Side-chain edits in a minibinder directed at a Halovivax DUF7344 protein

The target was the DUF7344 domain-containing protein from Halovivax.

Target sequence: MNPHITHSSRRRTDPDLPVSVALETLSNEWRRRTLSLLSGHEMMTVDELAEALAVEGGDLPAETLHLELHHCHLPKLADAGLVRYDAERHRVHARTHSGELDSLLEAVRASDRVA

Starting minibinder: SAEEAIALLERLLRELEKLIYDKKEEIRRSRERGEPVSPGPIRELRDRQGLRRILENAIEERKREAAQ

A model of the two together, with the target as the first chain:
């Protein structure tokens, strides 16, 4: 007889992002720069974000960055609760974050604004 | 408080060092097996090391501010 519940997850860590997931999500340079750019805005389109990320005209064209943002980075940031991503309208909204990870997010947001 | 922020960042740095070590070991074991070098794990390692520099800089900056 097994009375153990079906939704007794090992516990719930869902209100707060687990540390290892946050560190992995924020390891990627494009995801960090996205958060930094959004700290000055409530919303950006994916085109605006891609153009800003391509500003040096260096590594990737804005069109390529748009596709990577849409298919990879923005979904990962949204899944981690770090942005709101409206994939149908290609709009990214900043999210206010409070809690244990504030110092990490502040350090990440500040790292690219000083250009 | 500044002390709490520094302590949190230092704990995060220690967790990140584990992730860096794990990725280095993954790459080393793949090479020992004679597998072709994959760009994905190497990029992930570089990205984790970039975050480490950000955390180190933030810790140092906050320590300097707290010492004033």
């Amino acid at each position: 007889m097994n009375p153990h519940i079906t939704h007794s997850s090992r516990r719930r860590t869902d209100p707060d992002l687990p540390v290892s997931v946050a560190l992995e999500t924020l390891s990627n340079e494009w995801r960090r720069r996205t958060l930094s750019l959004l700290s000055g805005h409530e919303m950006m389109t994916v085109d605006e974000l891609a153009e800003a990320l391509a500003v040096e005209g260096g590594d990737l064209p804005a069109e390529t960055l748009h596709l990577e943002l849409h298919h990879c980075h923005l979904p990962k940031l949204a899944d981690a609760g770090l942005v709101r991503y409206d994939a149908e309208r290609h709009r990214v909204h900043a999210r206010t974050h409070s809690g244990e990870l504030d110092s990490l997010l502040e350090a990440v947001r500040a790292s690219d604004r000083v250009a | 408080s500044a002390e709490e922020a520094i302590a949190l960042l230092e704990r995060l740095l220690r967790e990140l060092e584990k992730l860096i070590y794990d990725k280095k070991e993954e790459i080393r074991r793949s090479r020992e097996r004679g597998e072709p070098v994959s760009p994905g794990p190497i990029r992930e390692l570089r990205d984790r090391q970039g975050l480490r520099r950000i955390l180190e800089n933030a810790i140092e900056e906050r320590k300097r501010e707290a010492a004033q």

Nothing was measured in the laboratory: all structures and effects on binding are computational predictions.

The first design carried L16W, and predicted affinity fell sharply. Leu16, in the binder's first helix, had only grazed the target's Leu23 and Ser27, whereas tryptophan pressed against both and against Glu24. Although the binder's Ile54 also gained a contact with target Val108, its Leu9, Glu15 and Leu19 lost theirs with target Ser103, Val19 and Leu23, respectively. The bulky ring may have propped the helix away from the surface. The starting sequence remained the working design.

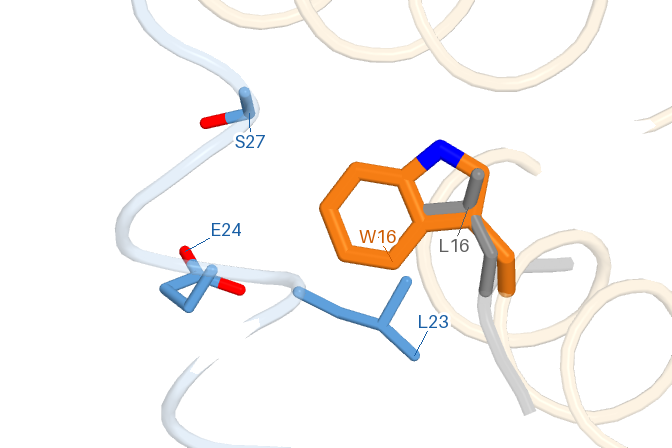
The L16W edit beside target Leu23, Glu24 and Ser27, with the old side chain in gray, the new one in orange and target residues in blue. In every panel, a dashed line is a polar contact in that particular model; some don't hold up in repeat predictions, and the text doesn't count them.

R62K, in the binder's second helix, was predicted to be neutral. Arg62 had formed a salt bridge with the target's Glu106, and lysine, also long and positively charged, formed the same bridge. With no advantage to the exchange, arginine was retained.

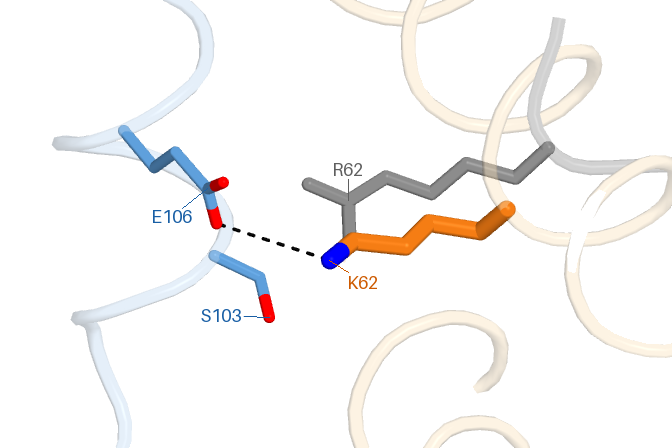
The R62K edit with target Ser103 and Glu106.

With D47T, the binder was expected to be much weaker. Asp47, in the second helix, had rested against the target's Ser27 and the loop residue Asn28, but the threonine variant could not be placed reliably on the target. Threonine branches close to the backbone and is not well suited to helices, which may have disturbed this segment.

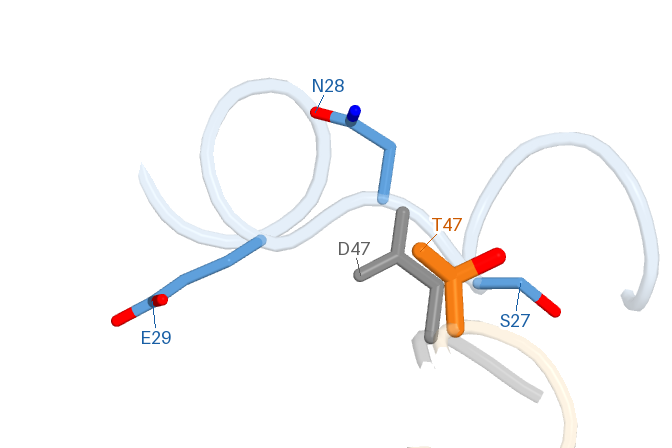
The D47T edit near target Ser27, Asn28 and Glu29.

The next edit, L51K, was predicted to be strongly deleterious. Leu51 had projected from the second helix onto the target's Leu23, Leu26 and Ser27, and with lysine no dependable binding arrangement emerged. A positive charge would plausibly be unwelcome on this largely nonpolar patch, close to the target's Arg32.

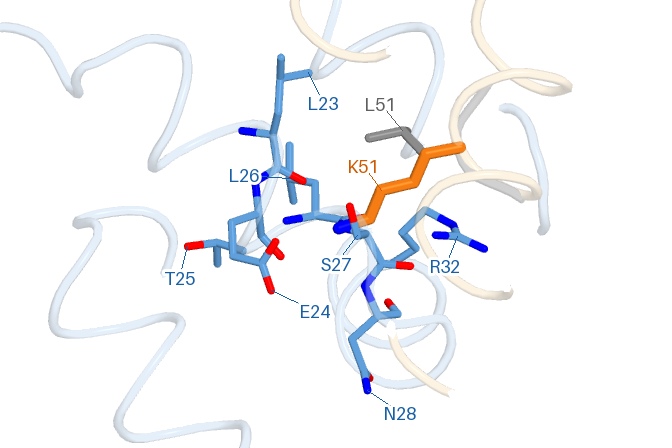
The L51K variant overlaid on the earlier design's pose, with target Leu23 through Asn28 and Arg32.

Predicted affinity also dropped steeply with L51V. Valine kept the hydrocarbon character of leucine, yet the position of the binder on the target became uncertain. The shorter side chain may have failed to reach the target's Leu23 and Leu26, suggesting that being nonpolar was not enough.

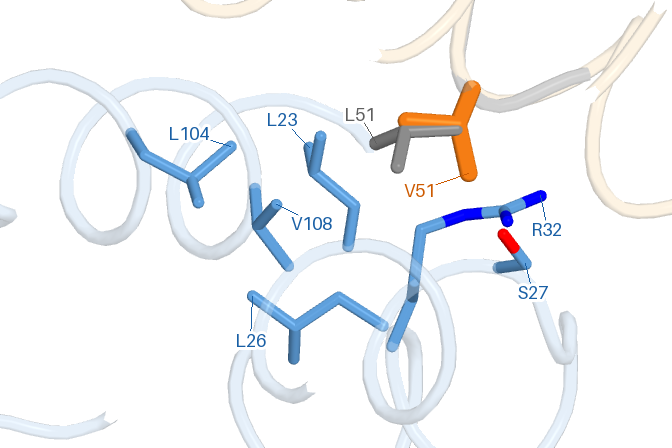
The L51V variant overlaid on the earlier design's pose, among target Leu23, Leu26, Ser27, Arg32, Leu104 and Val108.

The L51I design was far inferior by the computed score. Isoleucine has the same atoms as leucine but branches one carbon nearer the backbone, and it too yielded no trustworthy complex. Since size and polarity were essentially unchanged, the likely cause was shape, either in the fit against the target's leucines or within the binder's own helix.

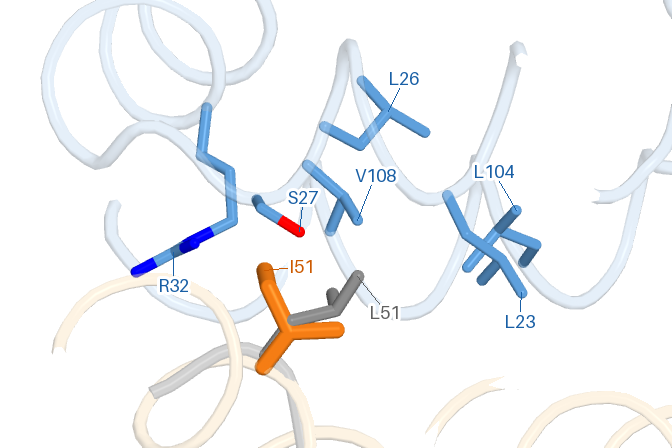
The L51I variant overlaid on the earlier design's pose, among target Leu23, Leu26, Ser27, Arg32, Leu104 and Val108.

D47H left predicted affinity about where it had been. Where aspartate had met the target's Ser27 and Asn28, histidine lay against Asn28 and Glu29 and made a hydrogen bond to the Glu29 backbone, while its own backbone bonded to target Arg32. A negative charge was evidently not essential here, and the new polar contacts may simply have offset those given up. The working design kept Asp47.

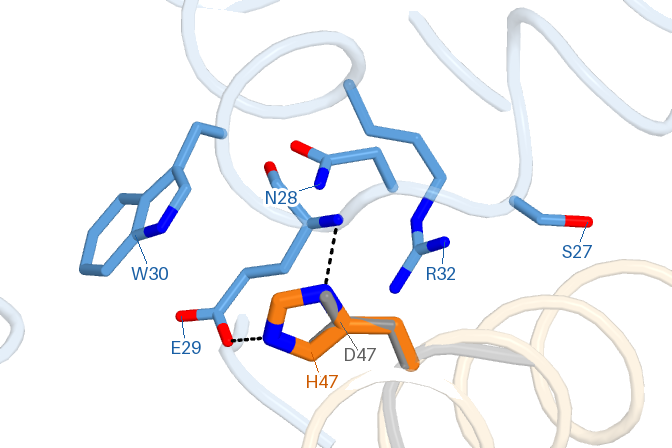
The D47H edit, with the old binder overlaid on the new pose, near target Ser27 through Trp30 and Arg32.

At the same position, D47P was expected to give a far weaker binder. Proline stayed in contact with the target's Ser27 but not Asn28, and the binder's Leu51 lost its own contact with Ser27. Proline lacks the backbone hydrogen that helps hold a helix together, so a local distortion could have spread to Leu51, one turn away. Both proline and threonine are awkward in helices, which may be why they fared differently from histidine.

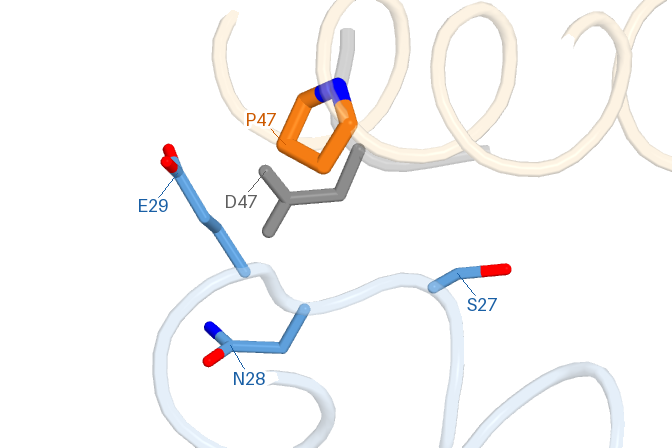
The D47P edit near target Ser27, Asn28 and Glu29.

L51D caused a large fall in predicted affinity. The leucine's contacts with target Leu23, Leu26 and Ser27 gave way to a complex too uncertain to interpret. Aspartate is short and charged, and shedding its water to sit against nonpolar side chains would probably be costly, even with the target's Arg32 nearby.

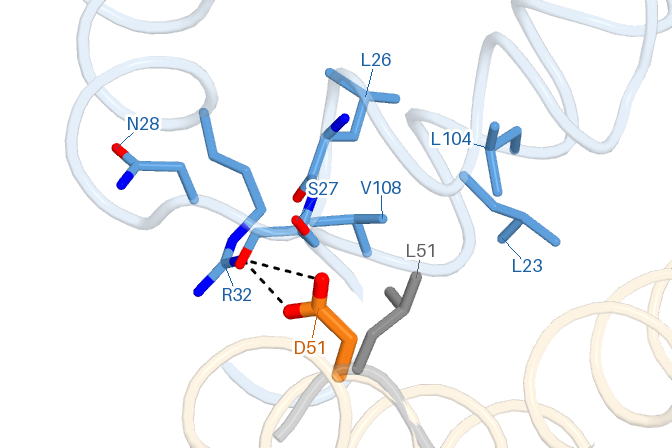
The L51D variant overlaid on the earlier design's pose, with target Leu23, Leu26, Ser27, Asn28, Arg32, Leu104 and Val108.

A58M, farther along the second helix, was predicted to make little difference. Ala58 had just brushed the target's Ala107, and the longer methionine lay across both Glu106 and Ala107. The added contact was perhaps too exposed to repay the cost of ordering a flexible side chain, and the edit was not adopted.

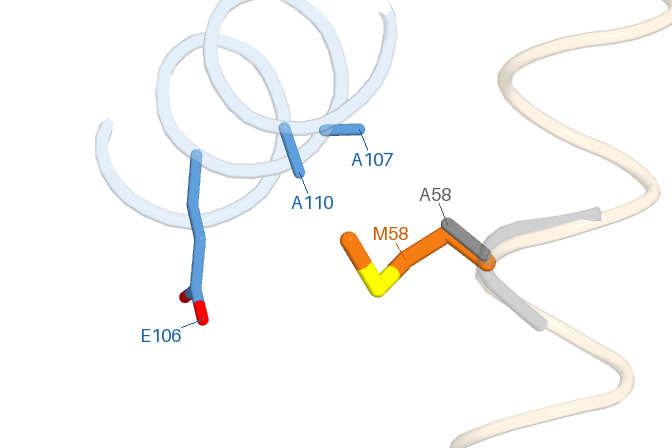
The A58M edit with target Glu106, Ala107 and Ala110.

The design with L51W was expected to bind much more weakly. Tryptophan offered more nonpolar surface than leucine, but no credible placement on the target was found. Its rigid double ring was probably too large for the space that leucine had occupied beside the target's Leu23, Leu26 and Ser27.

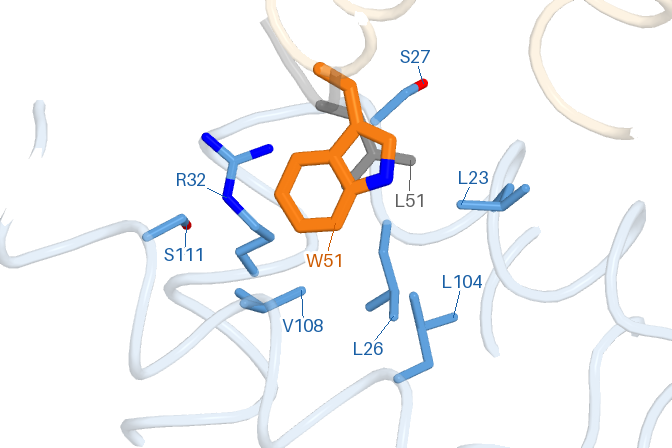
The L51W variant overlaid on a view of target Leu23, Leu26, Ser27, Arg32, Leu104, Val108 and Ser111.

R62Q proved neutral in the predictions. Uncharged glutamine gave up the salt bridge from Arg62 to the target's Glu106 and found no lasting partner in its place. Together with R62K, this suggested that the bridge contributed little, as is common for ion pairs exposed to water. Arg62 again stayed in the working design.

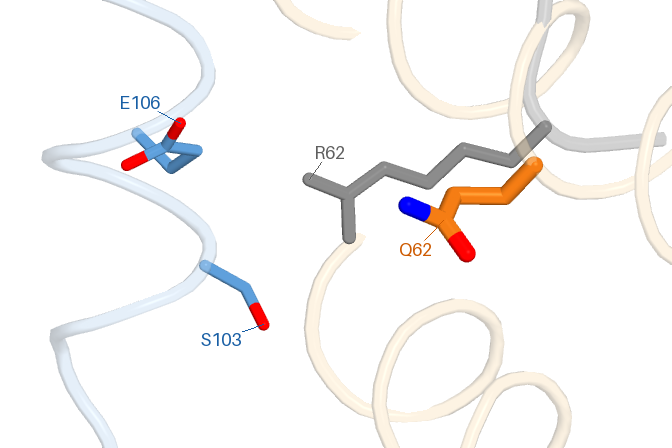
The R62Q edit with target Ser103 and Glu106.

With L51A, predicted affinity fell. The binder adopted a different pose, in which Ala51 touched the target's Glu100 instead of Leu23, Leu26 and Ser27. The decline was less severe than for the other edits at this position, but it described another arrangement and so did not show that alanine suited the original site. Leucine appeared to be needed to hold the binder in register.

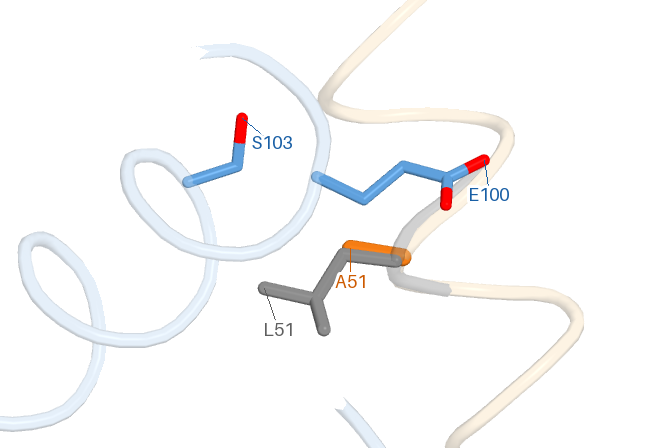
The L51A edit, with the old binder overlaid on the new pose, beside target Glu100 and Ser103.

I54R was predicted to be beneficial. Ile54, in the second helix, had sat against the target's Arg32, Ala107 and Ser111, whereas arginine reached out to form a salt bridge with target Asp112. This new pairing presumably outweighed both the closeness of the similarly charged Arg32 and the loss of contacts from binder Leu9 to target Ser103 and from binder Leu51 to target Leu26. The I54R variant became the working design.

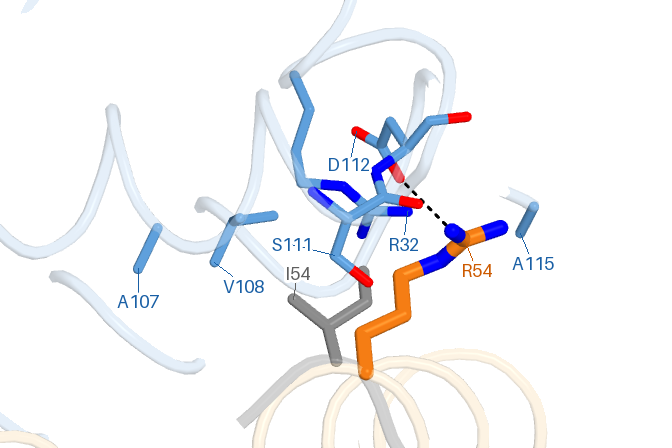
The I54R edit among target Arg32, Ala107, Val108, Ser111, Asp112 and Ala115.

When A58S was added to that design, predicted affinity rose. Ala58 had no persistent contact with the target in this background, while serine settled against the target's Ser111. A small polar side chain may suit this polar neighbor, although no hydrogen bond was identified and the contact alone did not fully explain the gain. Methionine had been tried before Arg54 was present, so the two edits at position 58 were not directly comparable. The working design now carried I54R/A58S.

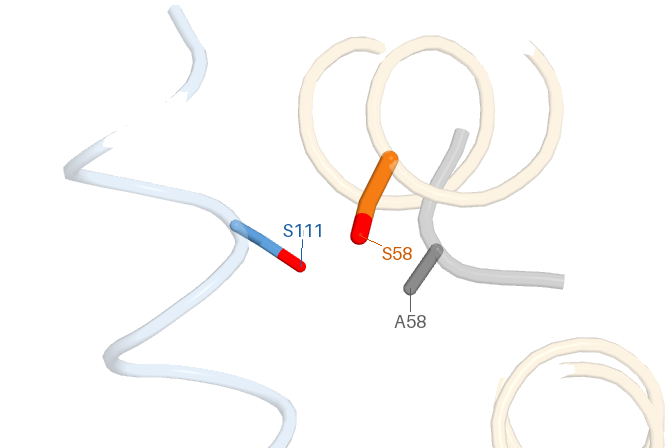
The A58S edit beside target Ser111.

On this background, L16A was predicted to be highly deleterious. Alanine, like leucine before it, only skimmed the target's Leu23, but the surrounding interface shifted. The binder's Leu8, Glu15 and Leu19 lost contact with target Ser103, Val19 and Ser20, respectively. Meanwhile, binder Leu19 met target Glu24, binder Leu51 met target Leu23, and binder Glu44 formed a salt bridge with target Lys76. So large an effect from so marginal a contact suggested that Leu16 helped to position the binder's helices.

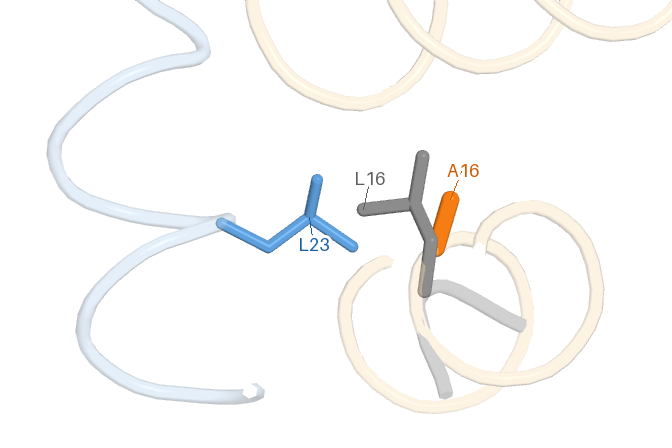
The L16A edit beside target Leu23.

The L16V design was expected to be a weaker binder than the working design. Valine made firmer contact with the target's Leu23 than leucine had, and the binder's Glu15 and Leu19 gained contacts with target Leu23 and Glu24, respectively. However, binder Leu51 parted from target Arg32. The loss was milder than with alanine or tryptophan, consistent with a supporting role that called for a side chain near leucine's size. Leu16 was kept.

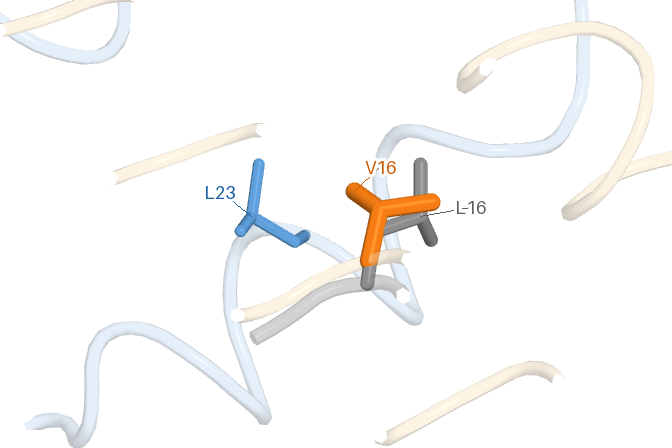
The L16V edit beside target Leu23.

L12F, in the first helix, had no appreciable effect on predicted affinity. Leu12 had lain against the target's Leu23 and Leu104; phenylalanine kept Leu104 but exchanged Leu23 for Val19 and Glu100. The binder's Leu51 and Arg54 gained contact with target Val108, and its Ser58 hydrogen-bonded to the backbone of target Ala107. In return, binder Leu8, Ser58 and Glu61 lost their contacts with target Ser103, Ser111 and Val114, respectively. The gains and losses seemed to cancel, and the edit was not carried forward.

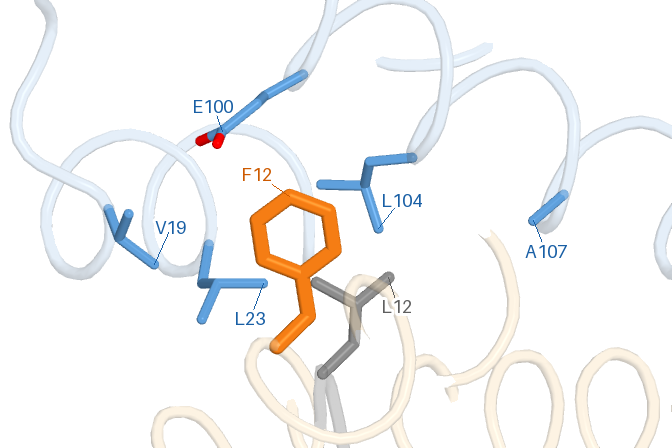
The L12F edit among target Val19, Leu23, Glu100, Leu104 and Ala107.

The best design overall was therefore I54R/A58S, which was superior to the start by the computed score and had a confidently modelled interface.

Final minibinder: SAEEAIALLERLLRELEKLIYDKKEEIRRSRERGEPVSPGPIRELRDRQGLRRRLENSIEERKREAAQ

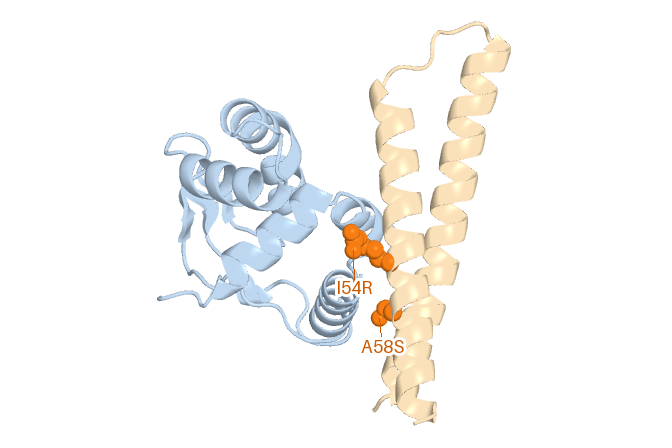
The whole final complex, with the target in pale blue, the binder in pale orange and the side chains that differ from the start as orange spheres.

Taken together, the predictions favored a binder with closely fitted nonpolar side chains in the middle of the interface and polar ones around them. Position 51, which finally rested against the target's Ser27 and Arg32, needed leucine: smaller, larger, differently branched and charged replacements were all disfavored. Leucine was also preferred at position 16, despite its slight contact with the target. Position 12 accepted leucine or phenylalanine against target Leu104, while binder Leu19 covered target Ser20 and Leu23. Binder Arg11 and Arg48 formed salt bridges with target Glu100 and Glu24, although their contributions were not tested.

Along the second helix, the predictions favored arginine at position 54, within reach of the target's Asp112, and, in its presence, serine at position 58 beside target Ser111. Position 47, next to target Asn28, accepted aspartate or histidine, and position 62 was indifferent among arginine, lysine and glutamine. The changes to avoid were threonine or proline at position 47 and departures from leucine at positions 16 and 51, even where a replacement appeared to add contact with the target.